The binder covers a two-part surface on a bacterial acyl-CoA thioesterase: the exposed edge of a β-strand and, beside it, a helical patch rich in aromatic side chains. It is a 68-residue minibinder that lays a strand along the first and a helix over the second.

Target sequence: MASNALSVKVRWSEADPAGIVFYPRFFEWFDLGTEALFESLGLPWPEMFPAERIVGVPIVKSGARFASPVRYGDEVRIQTTVSEVRQKTFRVEHEVSVAGRPCATGFEVRAWVAQPERAGGALAAKPIPAAVVARLRGESRL

Starting binder: SEWEAVKDKVKIGADGRVEFLDIDPKEALKVLYERYPNALEVEVESRFEDGKQRVAIVFEAPKDDLLQ

In silico complex, binder last:
Amino acid sequence: MASNALSVKVRWSEADPAGIVFYPRFFEWFDLGTEALFESLGLPWPEMFPAERIVGVPIVKSGARFASPVRYGDEVRIQTTVSEVRQKTFRVEHEVSVAGRPCATGFEVRAWVAQPERAGGALAAKPIPAAVVARLRGESRL
Amino acid sequence: SEWEAVKDKVKIGADGRVEFLDIDPKEALKVLYERYPNALEVEVESRFEDGKQRVAIVFEAPKDDLLQ
Repeated sequence: MASNALSVKVRWSEADPAGIVFYPRFFEWFDLGTEALFESLGLPWPEMFPAERIVGVPIVKSGARFASPVRYGDEVRIQTTVSEVRQKTFRVEHEVSVAGRPCATGFEVRAWVAQPERAGGALAAKPIPAAVVARLRGESRL
Repeated sequence: SEWEAVKDKVKIGADGRVEFLDIDPKEALKVLYERYPNALEVEVESRFEDGKQRVAIVFEAPKDDLLQ
């Protein structure tokens, strides 16, 4: 299963007056971590979405558990690992740490959503291409 | 009001639940944060119905935060 790590610096606007990061920001970090994972697999989203004729990979379900605060000025490491690949969806796990201290864990379940056949048409999930499945599973050659 | 869907579906404790219509999950999380800034655990579900994004959030927060 594919895995990647991303590091980000906490910005002043991401923290409350006590210097503690607002927890919705963790979900934005999850989003960045998943995008970076795809990029590391040779699947940058700006190129992949049109090439595969999808609108994107929106979340179906996501969650987080917060164990330790993250503060302004911290360098945050987001470890993202594929944990499951289904026909039309995939799951990733996120581990958030600062200098090796566990801060949060999370997950995302995302769907592979087809472009509508015409403007204004309904959105529907479609099967993930076999080549993408192989990369997510770590079965593809680099 | 953006909270109209919330008050009938928010529960104090481990199974608190809030639903939103026509909002993306990140925006729904920001709305939740304004009310429950110290949540301990948060889960977000999203689905599309009739071209609109429906978001449900289940969360756990400290007991004192839920007594407001």

At the start, the binder's second strand, from L40 to S46, pairs with the target's backbone from F66 to V60. On the binder's first helix, L29, L32 and Y33 cover the patch formed by target F22, Y23, P24 and F27. Salt bridges link binder K26 to target D31, binder E41 to target R65, and binder E43 and E45 to target K61.

All structures and effects on binding here are computed, not measured. Each trial applies one or two swaps to the incumbent, the best design so far, and they are carried forward only if the variant beats it.

## Trial 1: Position 42

Swapping V to I at position 42 leaves the modelled interface about level. This strand residue rests against target Y23 and F27 and forms a backbone hydrogen bond with target A64. Isoleucine preserves all that and also reaches target F66, while binder Y33 gains a hydrogen bond to target Y23. The additions bring no clear benefit, and valine stays.

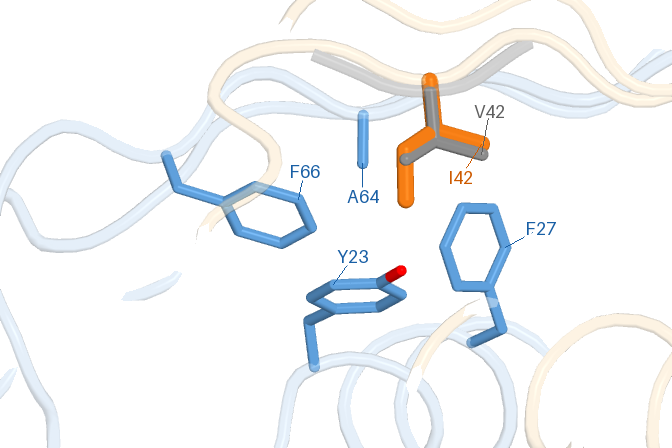
V to I at position 42, with the old side chain gray, the new one orange, and target Y23, F27, A64 and F66 blue. The close-ups each come from a single predicted structure, whose polar contacts are dashed; the text counts only contacts that most of the models share.

## Trial 2: Positions 33 and 64

Y to H at position 33, with D to A at position 64, roughly ties in the prediction. The smaller histidine ring still covers target F22, Y23 and P24, and adds a backbone hydrogen bond with Y23. Binder position 64, in a loop, has no lasting contact either way. Neither swap is kept.

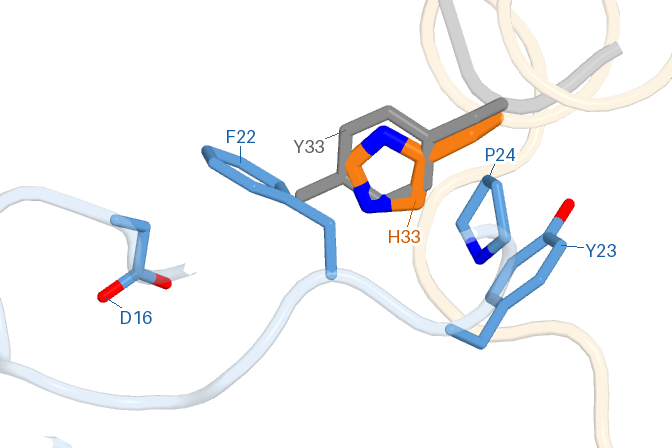
Y to H at position 33, with target D16, F22, Y23 and P24.

## Trial 3: Position 60

With E to R at position 60, the binder is more likely to bind, by the model. On the binder's third strand, the glutamate only grazed target R65, and the arginine makes no stable contact at all, so the contacts don't explain the gain. This becomes the incumbent.

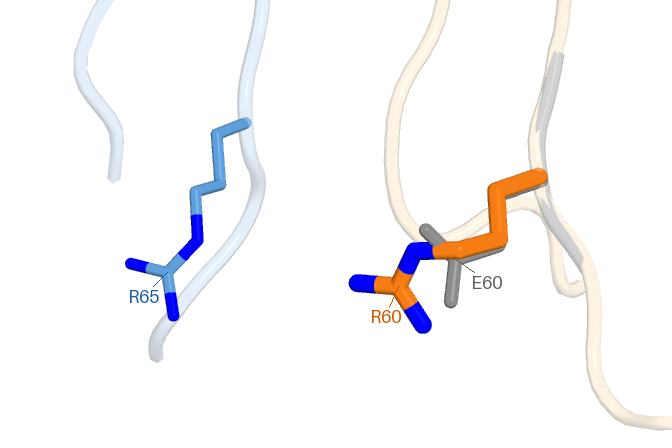
E to R at position 60, with target R65.

## Trial 4: Positions 29 and 43

L to H at position 29 and E to L at position 43 come out far behind in the prediction, with no reliable placement on the target. Binder L29 lay against target P24 and F27, a nonpolar surface that may suit histidine poorly. Binder E43 touched target F107 and paired with K61, a salt bridge leucine cannot make. Either swap could be responsible.

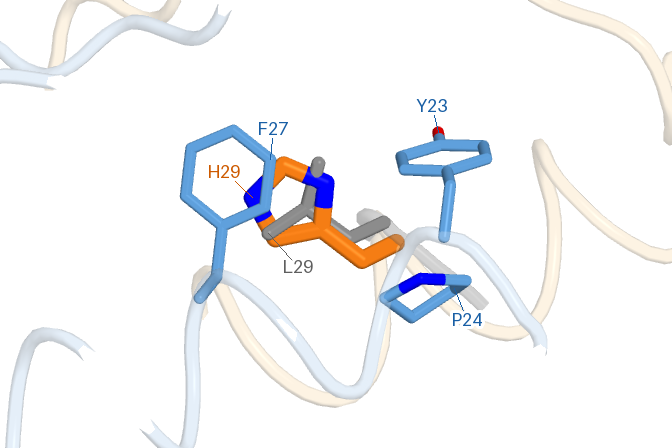
L to H at position 29, with target Y23, P24 and F27.

## Trial 5: Positions 30 and 41

The swaps are K to R at position 30 and E to H at position 41, and the modelled interface deteriorates. Binder K30 sat near the like charge of target R25; its replacement brushes target P24. Binder H41 still leans on target R65 but lacks the glutamate's salt bridge, a possible cost that this pair cannot isolate.

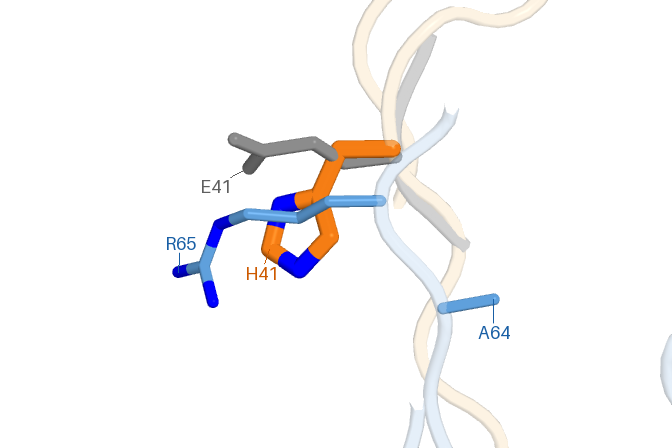
E to H at position 41, with target A64 and R65.

## Trial 6: Positions 42 and 43

Combining V to I at position 42 with E to Y at position 43 makes the design less likely to bind, by the model. Isoleucine again reaches target F66. Tyrosine keeps the contact with target F107 but gives up the K61 salt bridge. Elsewhere, changes include a new salt bridge from binder K30 to target E28, and binder L32 leaving target Y23. Since isoleucine alone was neutral earlier, tyrosine is the likelier cause.

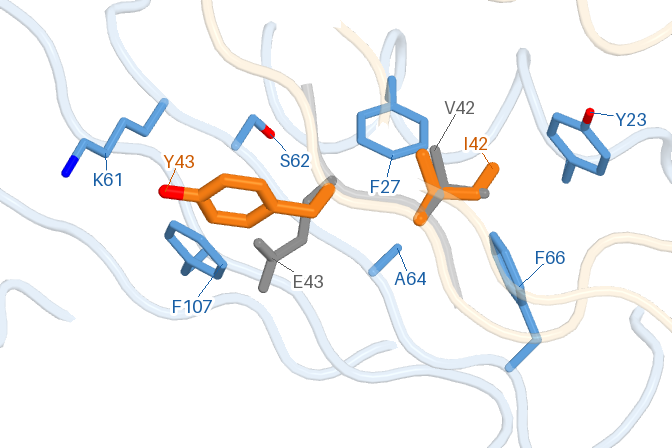
V to I at position 42 and E to Y at position 43, with target residues including Y23, F27, K61, F66 and F107.

## Trial 7: Position 41

After E to D at position 41, the modelled interface deteriorates sharply, and the binder has no dependable pose. Glutamate lay along target R65 and formed a salt bridge with it. Aspartate has the same charge but is a carbon shorter and less inclined to form strands, so reach or backbone preference may matter beyond charge.

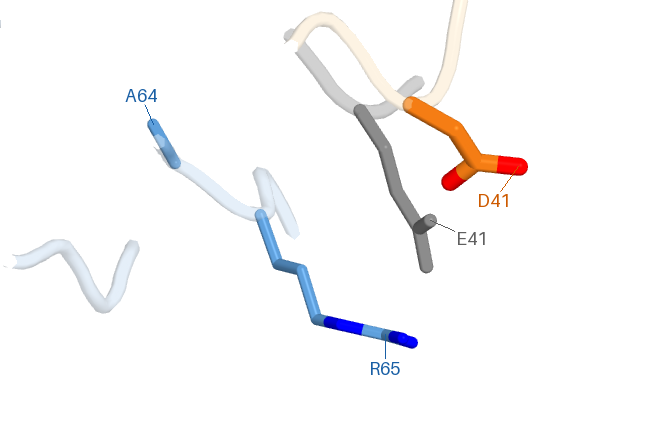
E to D at position 41, with target A64 and R65.

## Trial 8: Positions 40 and 43

L to F at position 40 and E to N at position 43 come out ahead in the prediction. Binder F40 holds the same backbone hydrogen bond to target F66 as leucine did. Binder N43 loses the salt bridge to target K61 and only skims S62, G63 and F107. That bridge is evidently dispensable here, though the contacts don't explain the gain. Both swaps enter the incumbent.

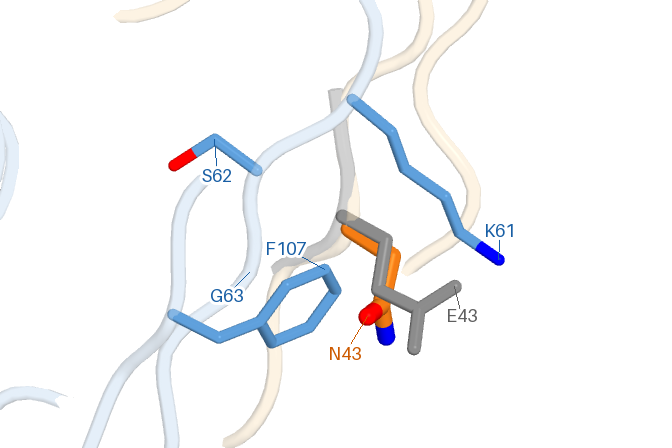
E to N at position 43, with target K61, S62, G63 and F107.

## Trial 9: Positions 41 and 43

With E to A at position 41 and N to D at position 43, the binder is much less likely to bind, by the model, and its position becomes uncertain. In the incumbent both residues touch the target only lightly, binder E41 around target R65 and binder N43 around target G63. Such faint contacts don't account for the drop, and the swaps cannot be separated.

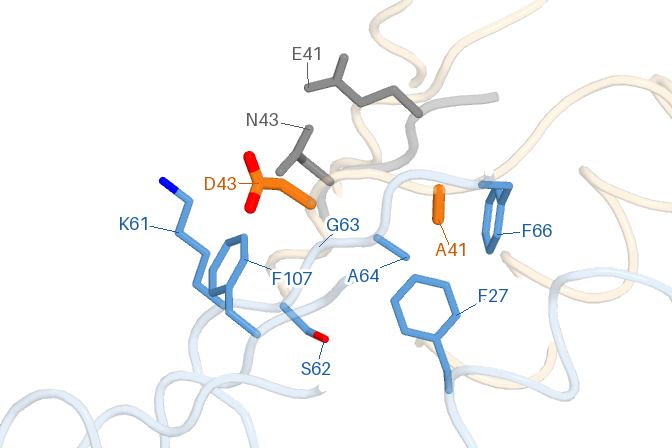
E to A at position 41 and N to D at position 43, laid onto the earlier design's pose, with target residues including K61, G63, A64 and F107.

## Trial 10: Position 41

E to H at position 41, this time alone, falls far behind in the prediction, leaving no convincing complex. Binder E41 now merely grazes target A64, R65 and F66, so a lost salt bridge cannot be the whole story. A long acidic side chain may help set this end of the strand beside target R65.

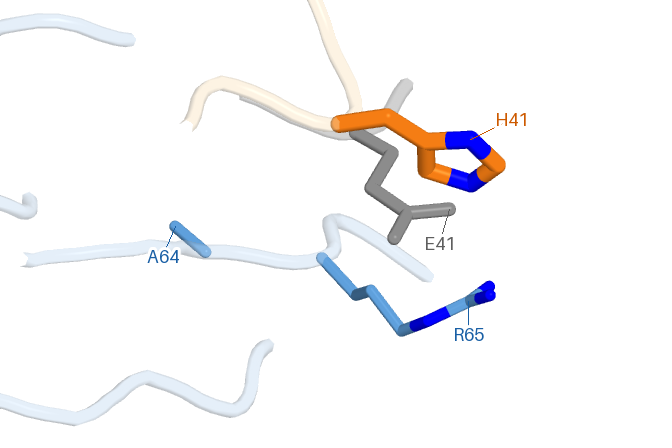
E to H at position 41, with target A64 and R65.

## Trial 11: Positions 29 and 32

When L to H at position 29 joins L to Y at position 32, the modelled interface deteriorates badly and no pose is trustworthy. Binder L29 covered target P24 and F27, and binder L32 covered target Y23. Stiffer, more polar rings may fit this patch less well. Both variants with H29 fare poorly, though neither tests it alone.

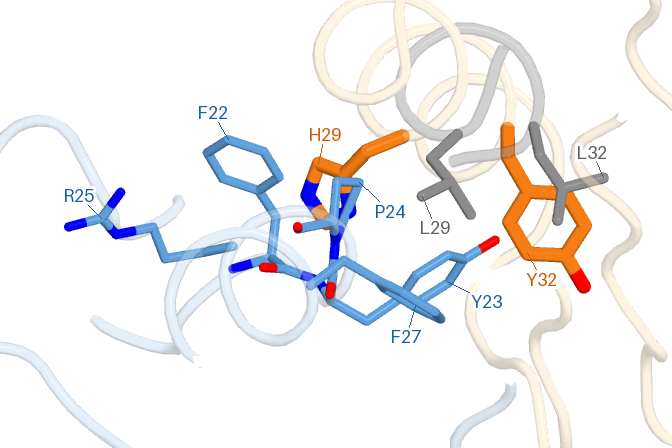
L to H at position 29 and L to Y at position 32, laid onto the earlier design's pose, with target residues including Y23, P24 and F27.

## Trial 12: Position 42

V to L at position 42 comes out far behind in the prediction. Valine nestled against target Y23, F27 and F66; leucine packs only against Y23. Its backbone hydrogen bond moves from target A64 to F66, suggesting the strand has slipped, and binder L32 loses target Y23. Valine and isoleucine both branch at the β-carbon, so the site appears to want that shape.

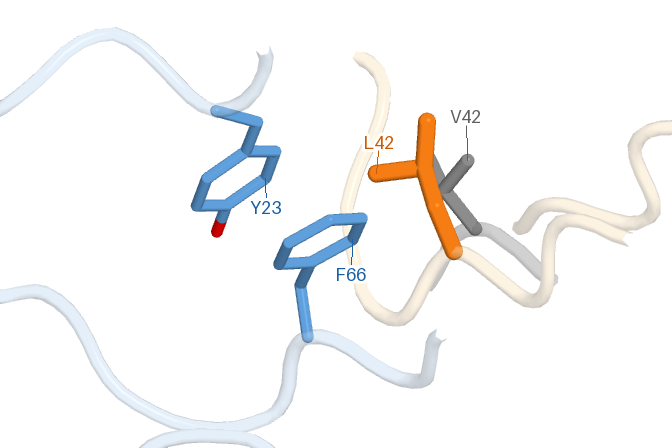
V to L at position 42, with the old binder laid onto the new pose beside target Y23 and F66.

## Trial 13: Positions 44 and 46

V to I at position 44 and S to N at position 46 leave the binder about as likely to bind, by the model. The backbone bonds to target S62 and V60 persist. Binder I44 adds contact with target F27, while binder N46 meets target I59 and V60 and hydrogen-bonds to the I59 backbone. The extra contacts bring no net gain, and the incumbent stands.

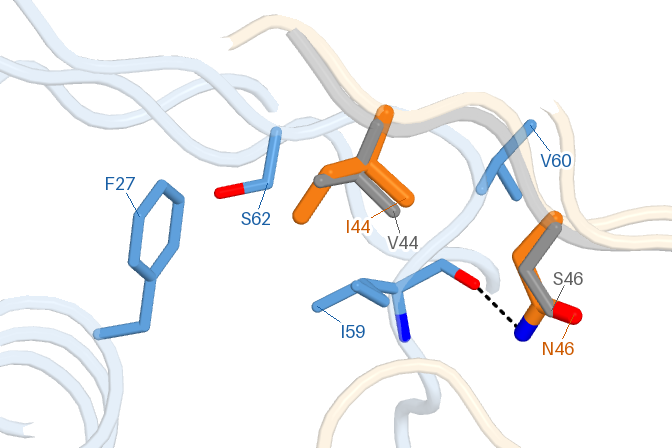
V to I at position 44 and S to N at position 46, with target F27, I59, V60 and S62.

## Trial 14: Position 33

On its own, Y to H at position 33 leaves the modelled interface essentially unchanged. Either ring sits against target F22, Y23 and P24, suggesting that tyrosine's extra length and hydroxyl contribute little. Tyrosine stays.

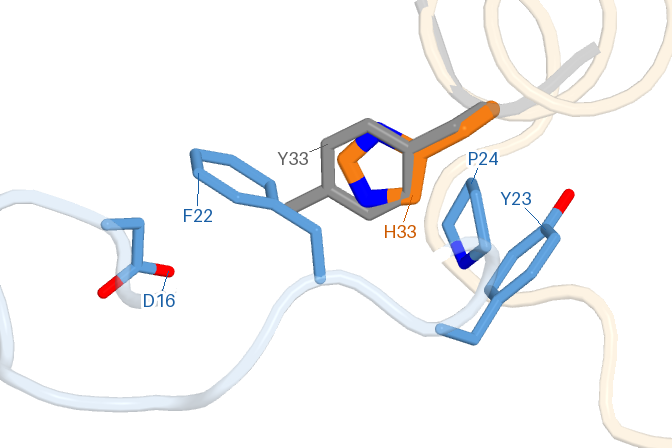
Y to H at position 33, with target D16, F22, Y23 and P24.

## Trial 15: Positions 41 and 45

E to H at position 41 plus E to F at position 45 makes the binder far less likely to bind, by the model, with no settled pose. Binder E45 lay against target K61, and phenylalanine removes a negative charge beside that lysine. But H41 alone already did similar damage, so this says little about position 45.

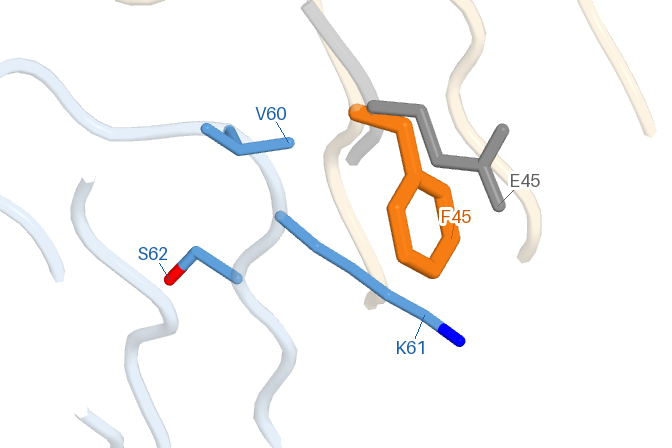
E to F at position 45, laid onto the earlier design's pose, with target V60, K61 and S62.

## Trial 16: Positions 26 and 33

With K to Y at position 26 and Y to H at position 33, the modelled interface improves. Binder K26 touched target E28 and formed a salt bridge with D31; tyrosine instead rests against target F27. Binder H33 keeps the usual contacts with target F22, Y23 and P24. Because histidine alone was neutral on this incumbent, the gain probably comes from Y26 extending the aromatic packing, perhaps with help from H33. Both swaps are kept.

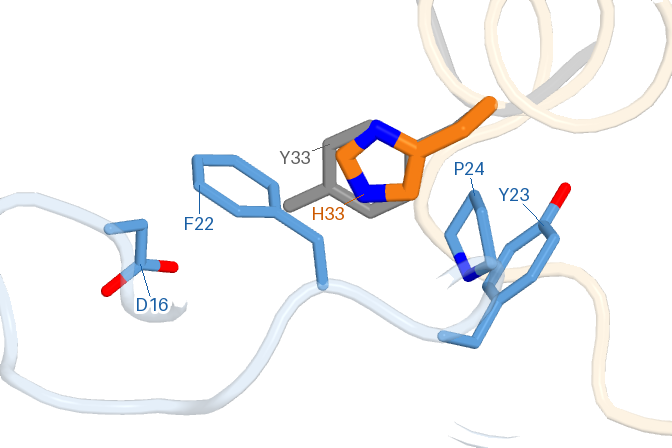
Y to H at position 33, with target D16, F22, Y23 and P24.

## The resulting design

The best design is the one from trial 16, carrying Y26, H33, F40, N43 and R60. It comes out far ahead of the start in the prediction, with a confidently modelled interface.

Final binder: SEWEAVKDKVKIGADGRVEFLDIDPYEALKVLHERYPNAFEVNVESRFEDGKQRVAIVFRAPKDDLLQ

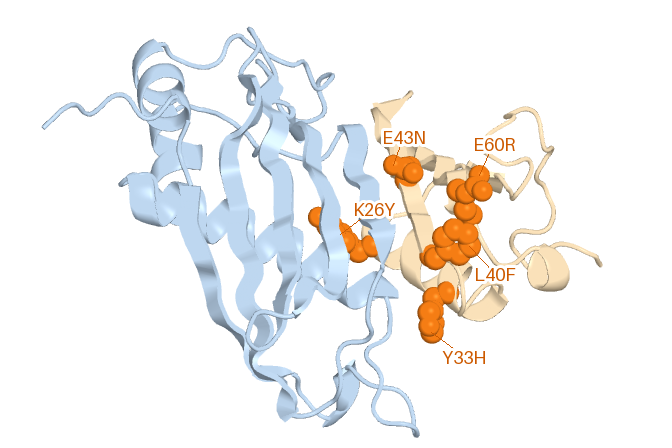
The final complex, with the target pale blue, the binder pale orange, and side chains that differ from the start as orange spheres.

## What this target wants

The predictions favor a paired strand, with binder positions 40, 42, 44 and 46 bonding to the backbone of target F66, A64, S62 and V60. Binder position 42 suits valine or isoleucine against target Y23, F27 and F66; leucine is best avoided. Binder position 41 prefers glutamate, since aspartate and histidine each do badly alone. At binder position 43, small, neutral asparagine works alongside F40, while leucine, tyrosine and aspartate appear only in losing pairs.

Over the target's aromatic patch, the predictions favor keeping the binder's leucines at 29 and 32, tyrosine or histidine at 33, and probably tyrosine at 26 against target F27. They also prefer arginine to glutamate at binder position 60, for reasons the contacts don't reveal. The starting salt bridges to target D31 and K61 can be given up, and extra contacts need not help. The features to protect are the strand's alignment and the nonpolar fit around target Y23, P24 and F27.